Designing a minibinder against otoraplin

How does a small helical protein grip a surface made largely of loops? That was the problem posed by this site on otoraplin from the bullfrog Aquarana catesbeiana. Hydrophobic side chains lay among acids, amides and exposed backbone, and burying any of those polar groups carries a cost unless something replaces the water it loses. Every structure and binding outcome here was predicted by computation, and none was measured.

The target sequence: VYMQKLSDKKLCADDECIYAISFGRAEDDYNAPDCRFVNLKKGELVYIYTKLVKENDDAGEFWSGSVYSDQYRDQQGLVGYFPSSLVTELTVYKDELQELPTTAVDFYCD

The starting binder, 65 residues long: SRERRRVIREIREMIRLLERFDDEDIQYFLERARRIIENPRVPLFFLYNLLRKARNVYRHALRQQ

Folding the sequences together gives this model.
């Protein structure tokens, strides 16, 4: 299924958006509305990889990341989007971010 | 590192399958994927997610035919 873009621009720690920007904690549950997003459970820890940006100077409403689990050390959860308002950043790894365009591929999912 | 090599092999196969599609976003994704798999510092976790994305892209591309 073709999924509509959430934003035309993203902020990343590097020009390939590989490295985490930060590590945070979910402050409330989030139920993913479709495959672009990931579920969060209150108290879960998340790595944050991208922060979506709106053109109107709003901080991105959605971040992308994955839920940390020490049970699956090398197979962390799926990467997907969630509302930035639900996550408190605990450790910020990179303060100065790069602004990059998104493509349709950024939002393809099963 | 055995698992890392396996995942990279699967990503290379997906790149080969995707090269034939005439789609700007796919070709940009492939350029990025090629750079990522040659970078030894990329975490294995990211390679798993790259492979997952490549498979999603391929399924999408096949539906457009």
């Amino acid at each position: 299924v073709y999924m509509q873009k959430l934003s035309d621009k993203k902020l990343c720690a590097d020009d390939e958006c590989i490295y985490a920007i930060s590590f945070g904690r979910a402050e409330d549950d989030y139920n993913a509305p479709d495959c672009r997003f990931v579920n969060l459970k209150k108290g879960e820890l998340v790595y944050i990889y991208t922060k979506l940006v709106k053109e109107n100077d709003d901080a991105g409403e959605f971040w992308s990341g994955s839920v940390y689990s020490d049970q699956y050390r090398d197979q962390q959860g799926l990467v997907g989007y969630f509302p930035s308002s639900l996550v408190t950043e605990l450790t910020v790894y990179k303060d100065e971010l790069q602004e990059l365009p998104t493509t349709a591929v950024d939002f393809y999912c099963d | 590192s055995r698992e890392r090599r396996r995942v990279i092999r699967e990503i290379r196969e997906m790149i080969r399958l995707l090269e034939r599609f005439d789609d700007e976003d796919i070709q940009y994704f492939l350029e990025r994927a090629r750079r990522i798999i040659e970078n030894p510092r990329v975490p294995l976790f990211f390679l798993y997610n790259l492979l997952r994305k490549a498979r999603n892209v391929y399924r999408h591309a096949l539906r457009q035919q």

At the start, the binder's second helix lay against the target's Glu16, Thr103 and Val105, and the following loop touched target Ile18. The third helix ran along the target's loop from Asp74 to Val79 and on to its tail, ending at Asp110. Each mutant was made from the best design so far, the current lead, and compared with it.

1. Arg32 to Tyr, in the binder's second helix, scored level with the starting design. Arginine had made a salt bridge with target Glu16 and a hydrogen bond to its backbone. Tyrosine kept the backbone bond and replaced the charge pairing with packing, apparently an even trade. Elsewhere, hydrogen bonds formed to target Tyr2 and Tyr19, while binder Val42 left target Ile18. The mutation was not kept.

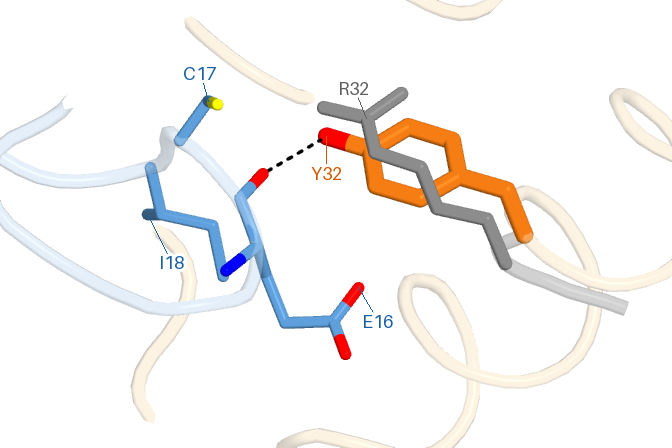
Arg32 to Tyr beside target Glu16, Cys17 and Ile18, with the old side chain in gray, the new one in orange and target residues in blue. Only one of the repeated predictions is pictured each time, with dashes for its possible hydrogen bonds; some don't hold up in repeat predictions, and the text doesn't count them.

2. Val42 to Trp, in the binder's loop, scored far below the current lead. Valine had rested against target Ile18, but with tryptophan the binder could not be placed reliably. The indole may have been too bulky for this turn, though so uncertain a structure could not establish the cause.

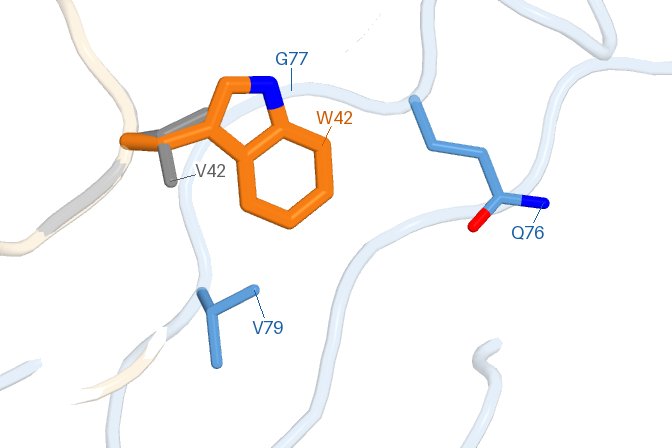
Val42 to Trp, with the old binder overlaid on the new pose, near target Gln76, Gly77 and Val79.

3. With Asn49 to Arg, in the third helix, the binder scored above the current lead. Asparagine had touched target Val79 and hydrogen-bonded to its backbone. Arginine gave up that bond but lay against both Val79 and the target's Tyr49, suggesting that a longer side chain covered this patch better. Binder Pro43 also met target Ile18, while binder Phe45 left target Tyr49 and binder Lys53 lost its bond to target Tyr108. This mutant became the lead.

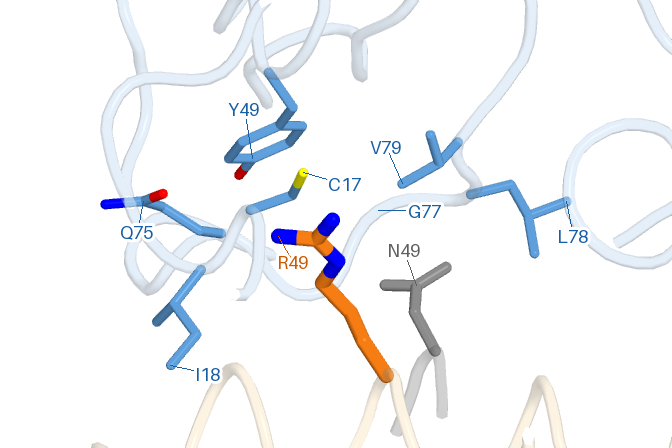
Asn49 to Arg among target residues including Ile18, Tyr49, Gly77 and Val79.

4. Tyr48 to Thr, next door on the same helix, scored slightly below the current lead. The ring had leaned on target Gln76, whereas the shorter threonine found no lasting partner. Binder Asn56 also lost a hydrogen bond to target Asp110. New contacts, including binder Phe45 against Gln76, may have softened the loss, but Tyr48 stayed.

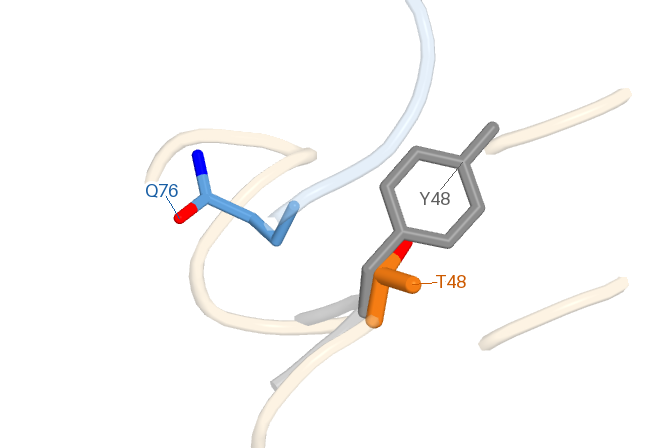
Tyr48 to Thr beside target Gln76.

5. Changing the binder's Arg52 to Tyr gave a mutant that scored about the same as the current lead. From the third helix, arginine had covered target Leu78 and hydrogen-bonded to the backbone of target Gln76 and Gly77. Tyrosine retained only the Leu78 contact. Either those bonds added little or new backbone bonds from binder Arg49 and Lys53 compensated. The lead was unchanged.

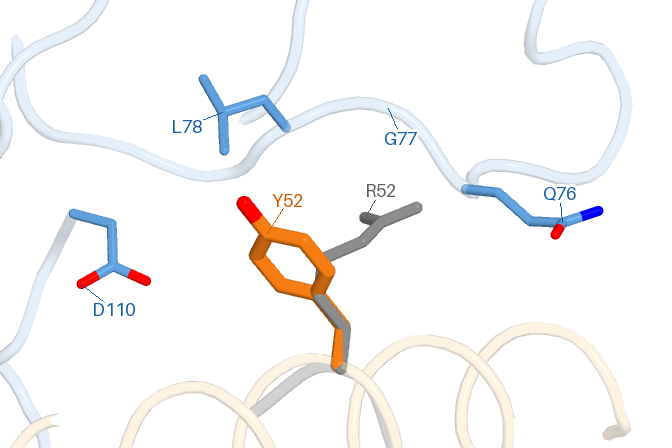
Arg52 to Tyr with target Gln76, Gly77, Leu78 and Asp110.

6. Lys53 to Asn, midway along the binder's third helix, scored below the current lead. Lysine had lain against target Val105 and donated a hydrogen bond to its backbone. Asparagine, probably too short to span the gap, made no consistent contact, and binder Asn56 lost its hold on target Asp110 as well. Lysine was retained.

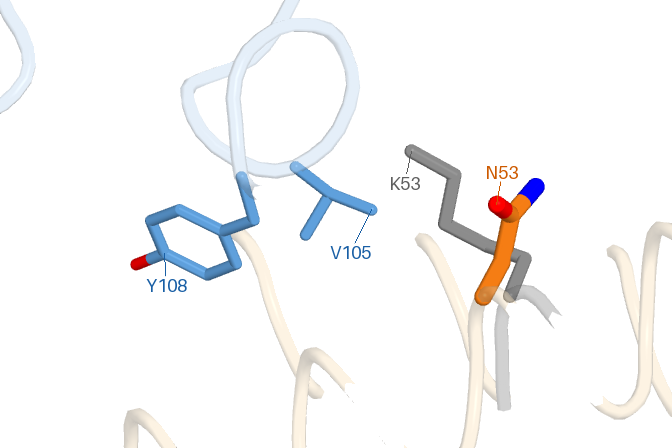
Lys53 to Asn near target Val105 and Tyr108.

7. Arg32 to Tyr, now in the binder carrying Arg49, scored above the current lead. As before, tyrosine exchanged the salt bridge with target Glu16 for packing and preserved the backbone hydrogen bond. This time binder Ile36 also settled against target Ile18, which may have helped seat the second helix. A mutation that had been neutral in one background was thus favored in another, and Tyr32 was carried forward with Arg49.

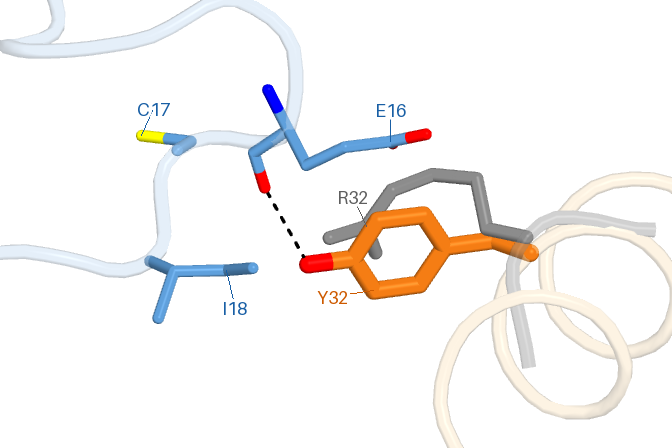
Arg32 to Tyr alongside target Glu16, Cys17 and Ile18.

8. Arg59 to Ala, late in the binder's third helix, scored on a par with the current lead. Arginine had pressed against target Asp110 and formed a salt bridge with it, while alanine only grazed it. A charge pair near an interface's edge competes with water and may add little, and binder Asn56 gained a bond to the Asp110 backbone. The mutation was set aside.

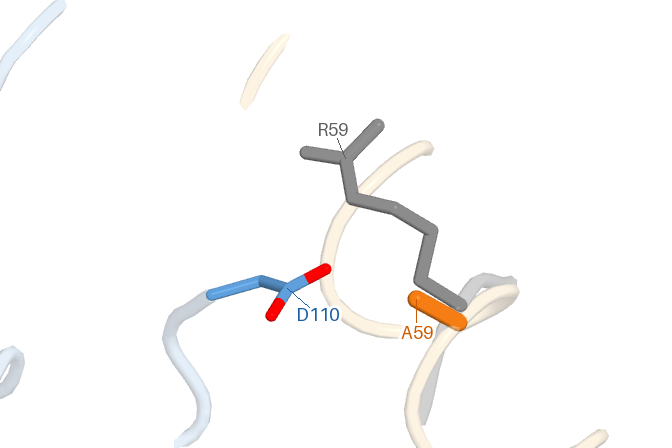
Arg59 to Ala beside target Asp110.

9. The binder's Lys53 to Gln mutant scored below the current lead. Lysine here had hydrogen-bonded to the backbone of target Val105 and Tyr108. Glutamine still touched Val105 but made neither bond, which suggested that touching it was not enough. Binder Tyr32 also stopped packing against target Glu16. Lysine again stayed.

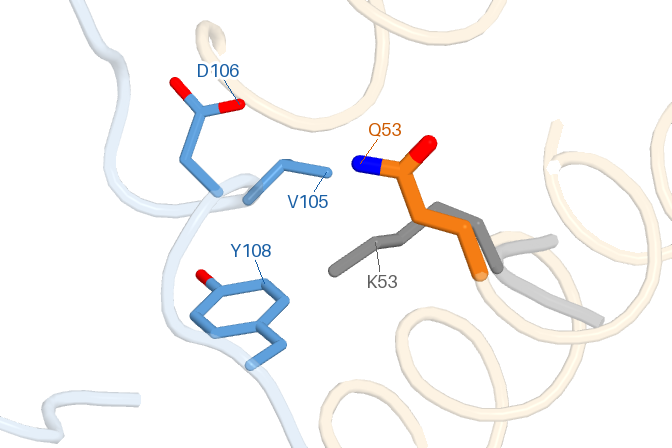
Lys53 to Gln with target Val105, Asp106 and Tyr108.

10. Pro43 to Phe, in the binder's loop, scored far below the current lead. Proline had nestled against target Ile18 and Tyr19, and the mutant yielded no trustworthy arrangement of the complex. Proline restricts the backbone, so the loop may have lost its shape, or the larger ring may not have fitted. The structure could not distinguish these explanations.

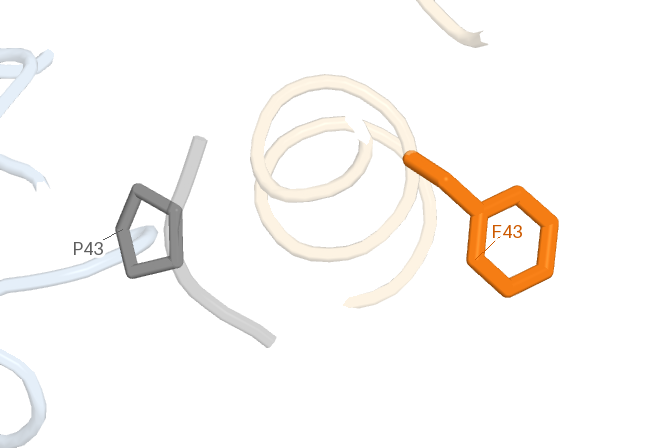
Pro43 to Phe, with the old binder overlaid on the new pose and no target residue near enough to draw.

11. Arg52 to Ile left the binder scoring about even with the current lead. Arginine had rested on target Leu78, and isoleucine met neighboring Gly77 instead. Binder His60 and Arg63 gained bonds to the target backbone, while binder Pro43 left target Ile18. As with tyrosine, modest contact with this target loop seemed sufficient without a positive charge. Arg52 remained.

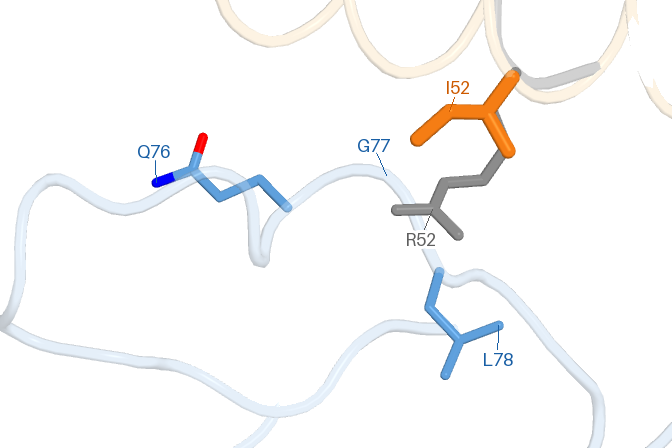
Arg52 to Ile beside target Gln76, Gly77 and Leu78.

12. Phe29 to Leu, in the binder's second helix, scored far below the current lead. Phenylalanine had packed against target Val105. The mutant docked differently, with leucine against target Tyr19. Although both side chains are hydrophobic, the reach and flat face of the ring were probably needed to hold the original orientation.

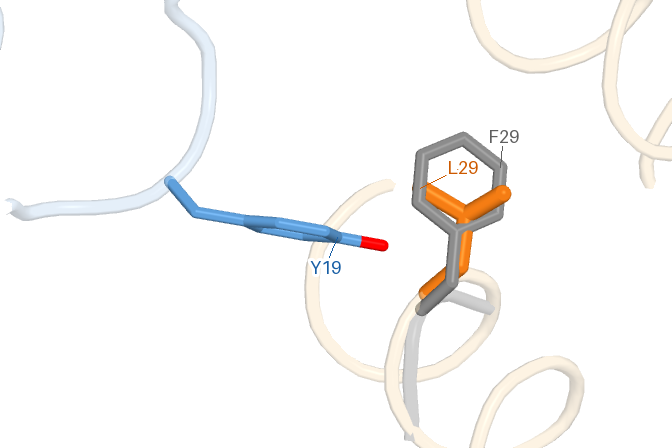
Phe29 to Leu, with the old binder overlaid on the new pose, near target Tyr19.

13. Arg49 to Phe, in the binder's third helix, scored slightly above the current lead. Arginine had contacted target Tyr49 and Val79, whereas the ring lay over target Gly77 and Val79. Glycine leaves its backbone open, which plausibly suited a flat aromatic face. Binder Phe45 also gained contact with target Tyr49 and Ser66, and binder Val42 replaced Pro43 against target Ile18. The new lead carried Tyr32 and Phe49.

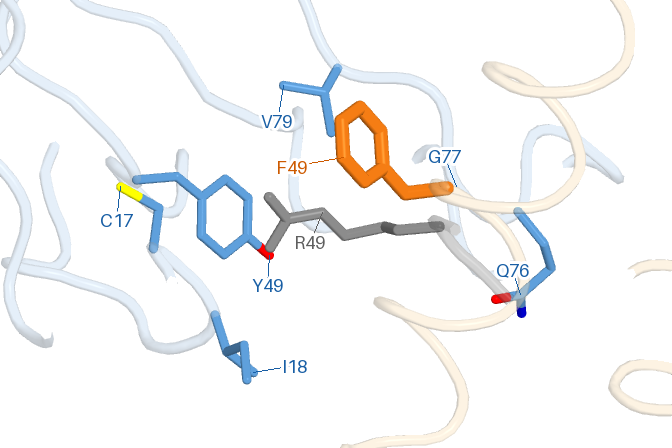
Arg49 to Phe among target residues including Ile18, Tyr49, Gly77 and Val79.

14. Phe49 to Val, at the same binder position, probably scored below the current lead. Valine reached the same target residues, Gly77 and Val79, but binder Phe45, Arg52 and Asn56 lost packing against target Val79, Gly77 and Asp110, respectively. If the decline was real, the smaller side chain may have supported its neighbors less well. Phenylalanine was kept.

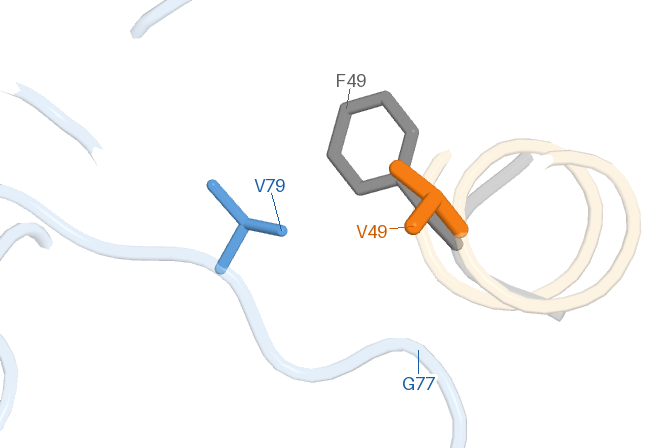
Phe49 to Val beside target Gly77 and Val79.

15. His60 to Arg, near the binder's end, scored much like the current lead. Histidine had sat against target Tyr108, and arginine did so while adding a hydrogen bond. Binder Tyr48 also bonded to target Gln76. These additions brought no clear predicted benefit, perhaps because they merely replaced bonds to water, and His60 stayed.

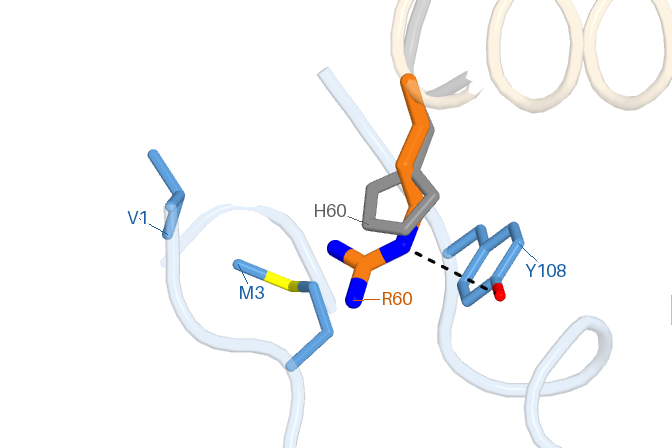
His60 to Arg with target Val1, Met3 and Tyr108.

16. With Lys53 to Trp, the binder scored level with the current lead. Tryptophan lost lysine's bond to target Tyr108 but preserved the one to the backbone of target Val105, packing against that residue and Asp106. Other contacts were both gained and lost. The indole nitrogen could apparently stand in as a donor where asparagine and glutamine had not, but the mutation was not adopted.

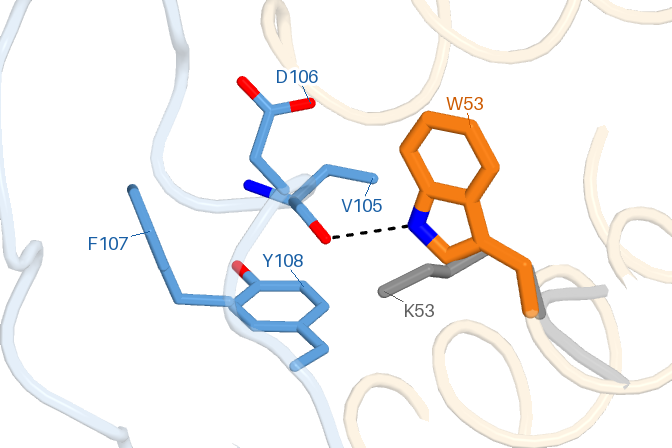
Lys53 to Trp among target Val105, Asp106, Phe107 and Tyr108.

The best design overall was mutant 13, which combined Arg32 to Tyr with Asn49 to Phe, the latter reached by way of arginine. It scored far above the starting binder, and its interface was predicted with confidence.

The final sequence: SRERRRVIREIREMIRLLERFDDEDIQYFLEYARRIIENPRVPLFFLYFLLRKARNVYRHALRQQ

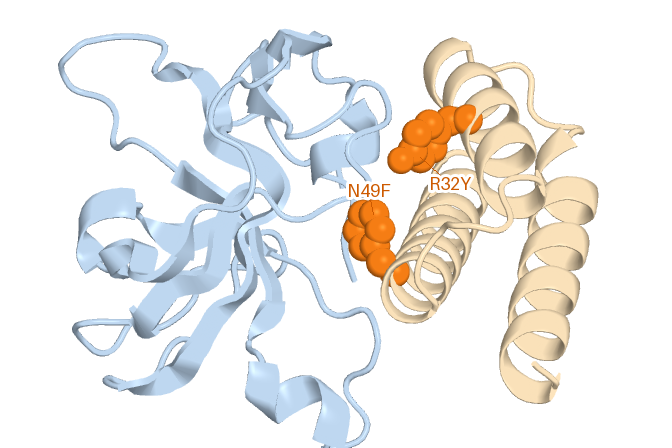
The whole final complex, with the target in pale blue, the binder in pale orange and the changed side chains, Tyr32 and Phe49, as orange spheres.

What, then, did this target want? The predictions favored broad side chains laid over its hydrophobic patches, together with selected hydrogen bonds to its backbone. At binder position 49 they preferred phenylalanine across target Gly77 and Val79, flanked by binder Phe45 and Tyr48. Position 29 called for its aromatic ring against target Val105. At position 53 they favored a long donor able to bond to the Val105 backbone, whether lysine or tryptophan. Tyrosine at position 32 suited target Glu16, though its advantage appeared only after position 49 had changed.

Binder positions 52, 59 and 60 tolerated the substitutions tried, and gaining or losing a polar contact there made little difference to predicted binding. The changes the predictions argued against were short side chains at 48 and probably 49, amides at 53 and, most strongly, leucine at 29 or bulky aromatics in place of the compact Val42 and Pro43 beside target Ile18 and Tyr19.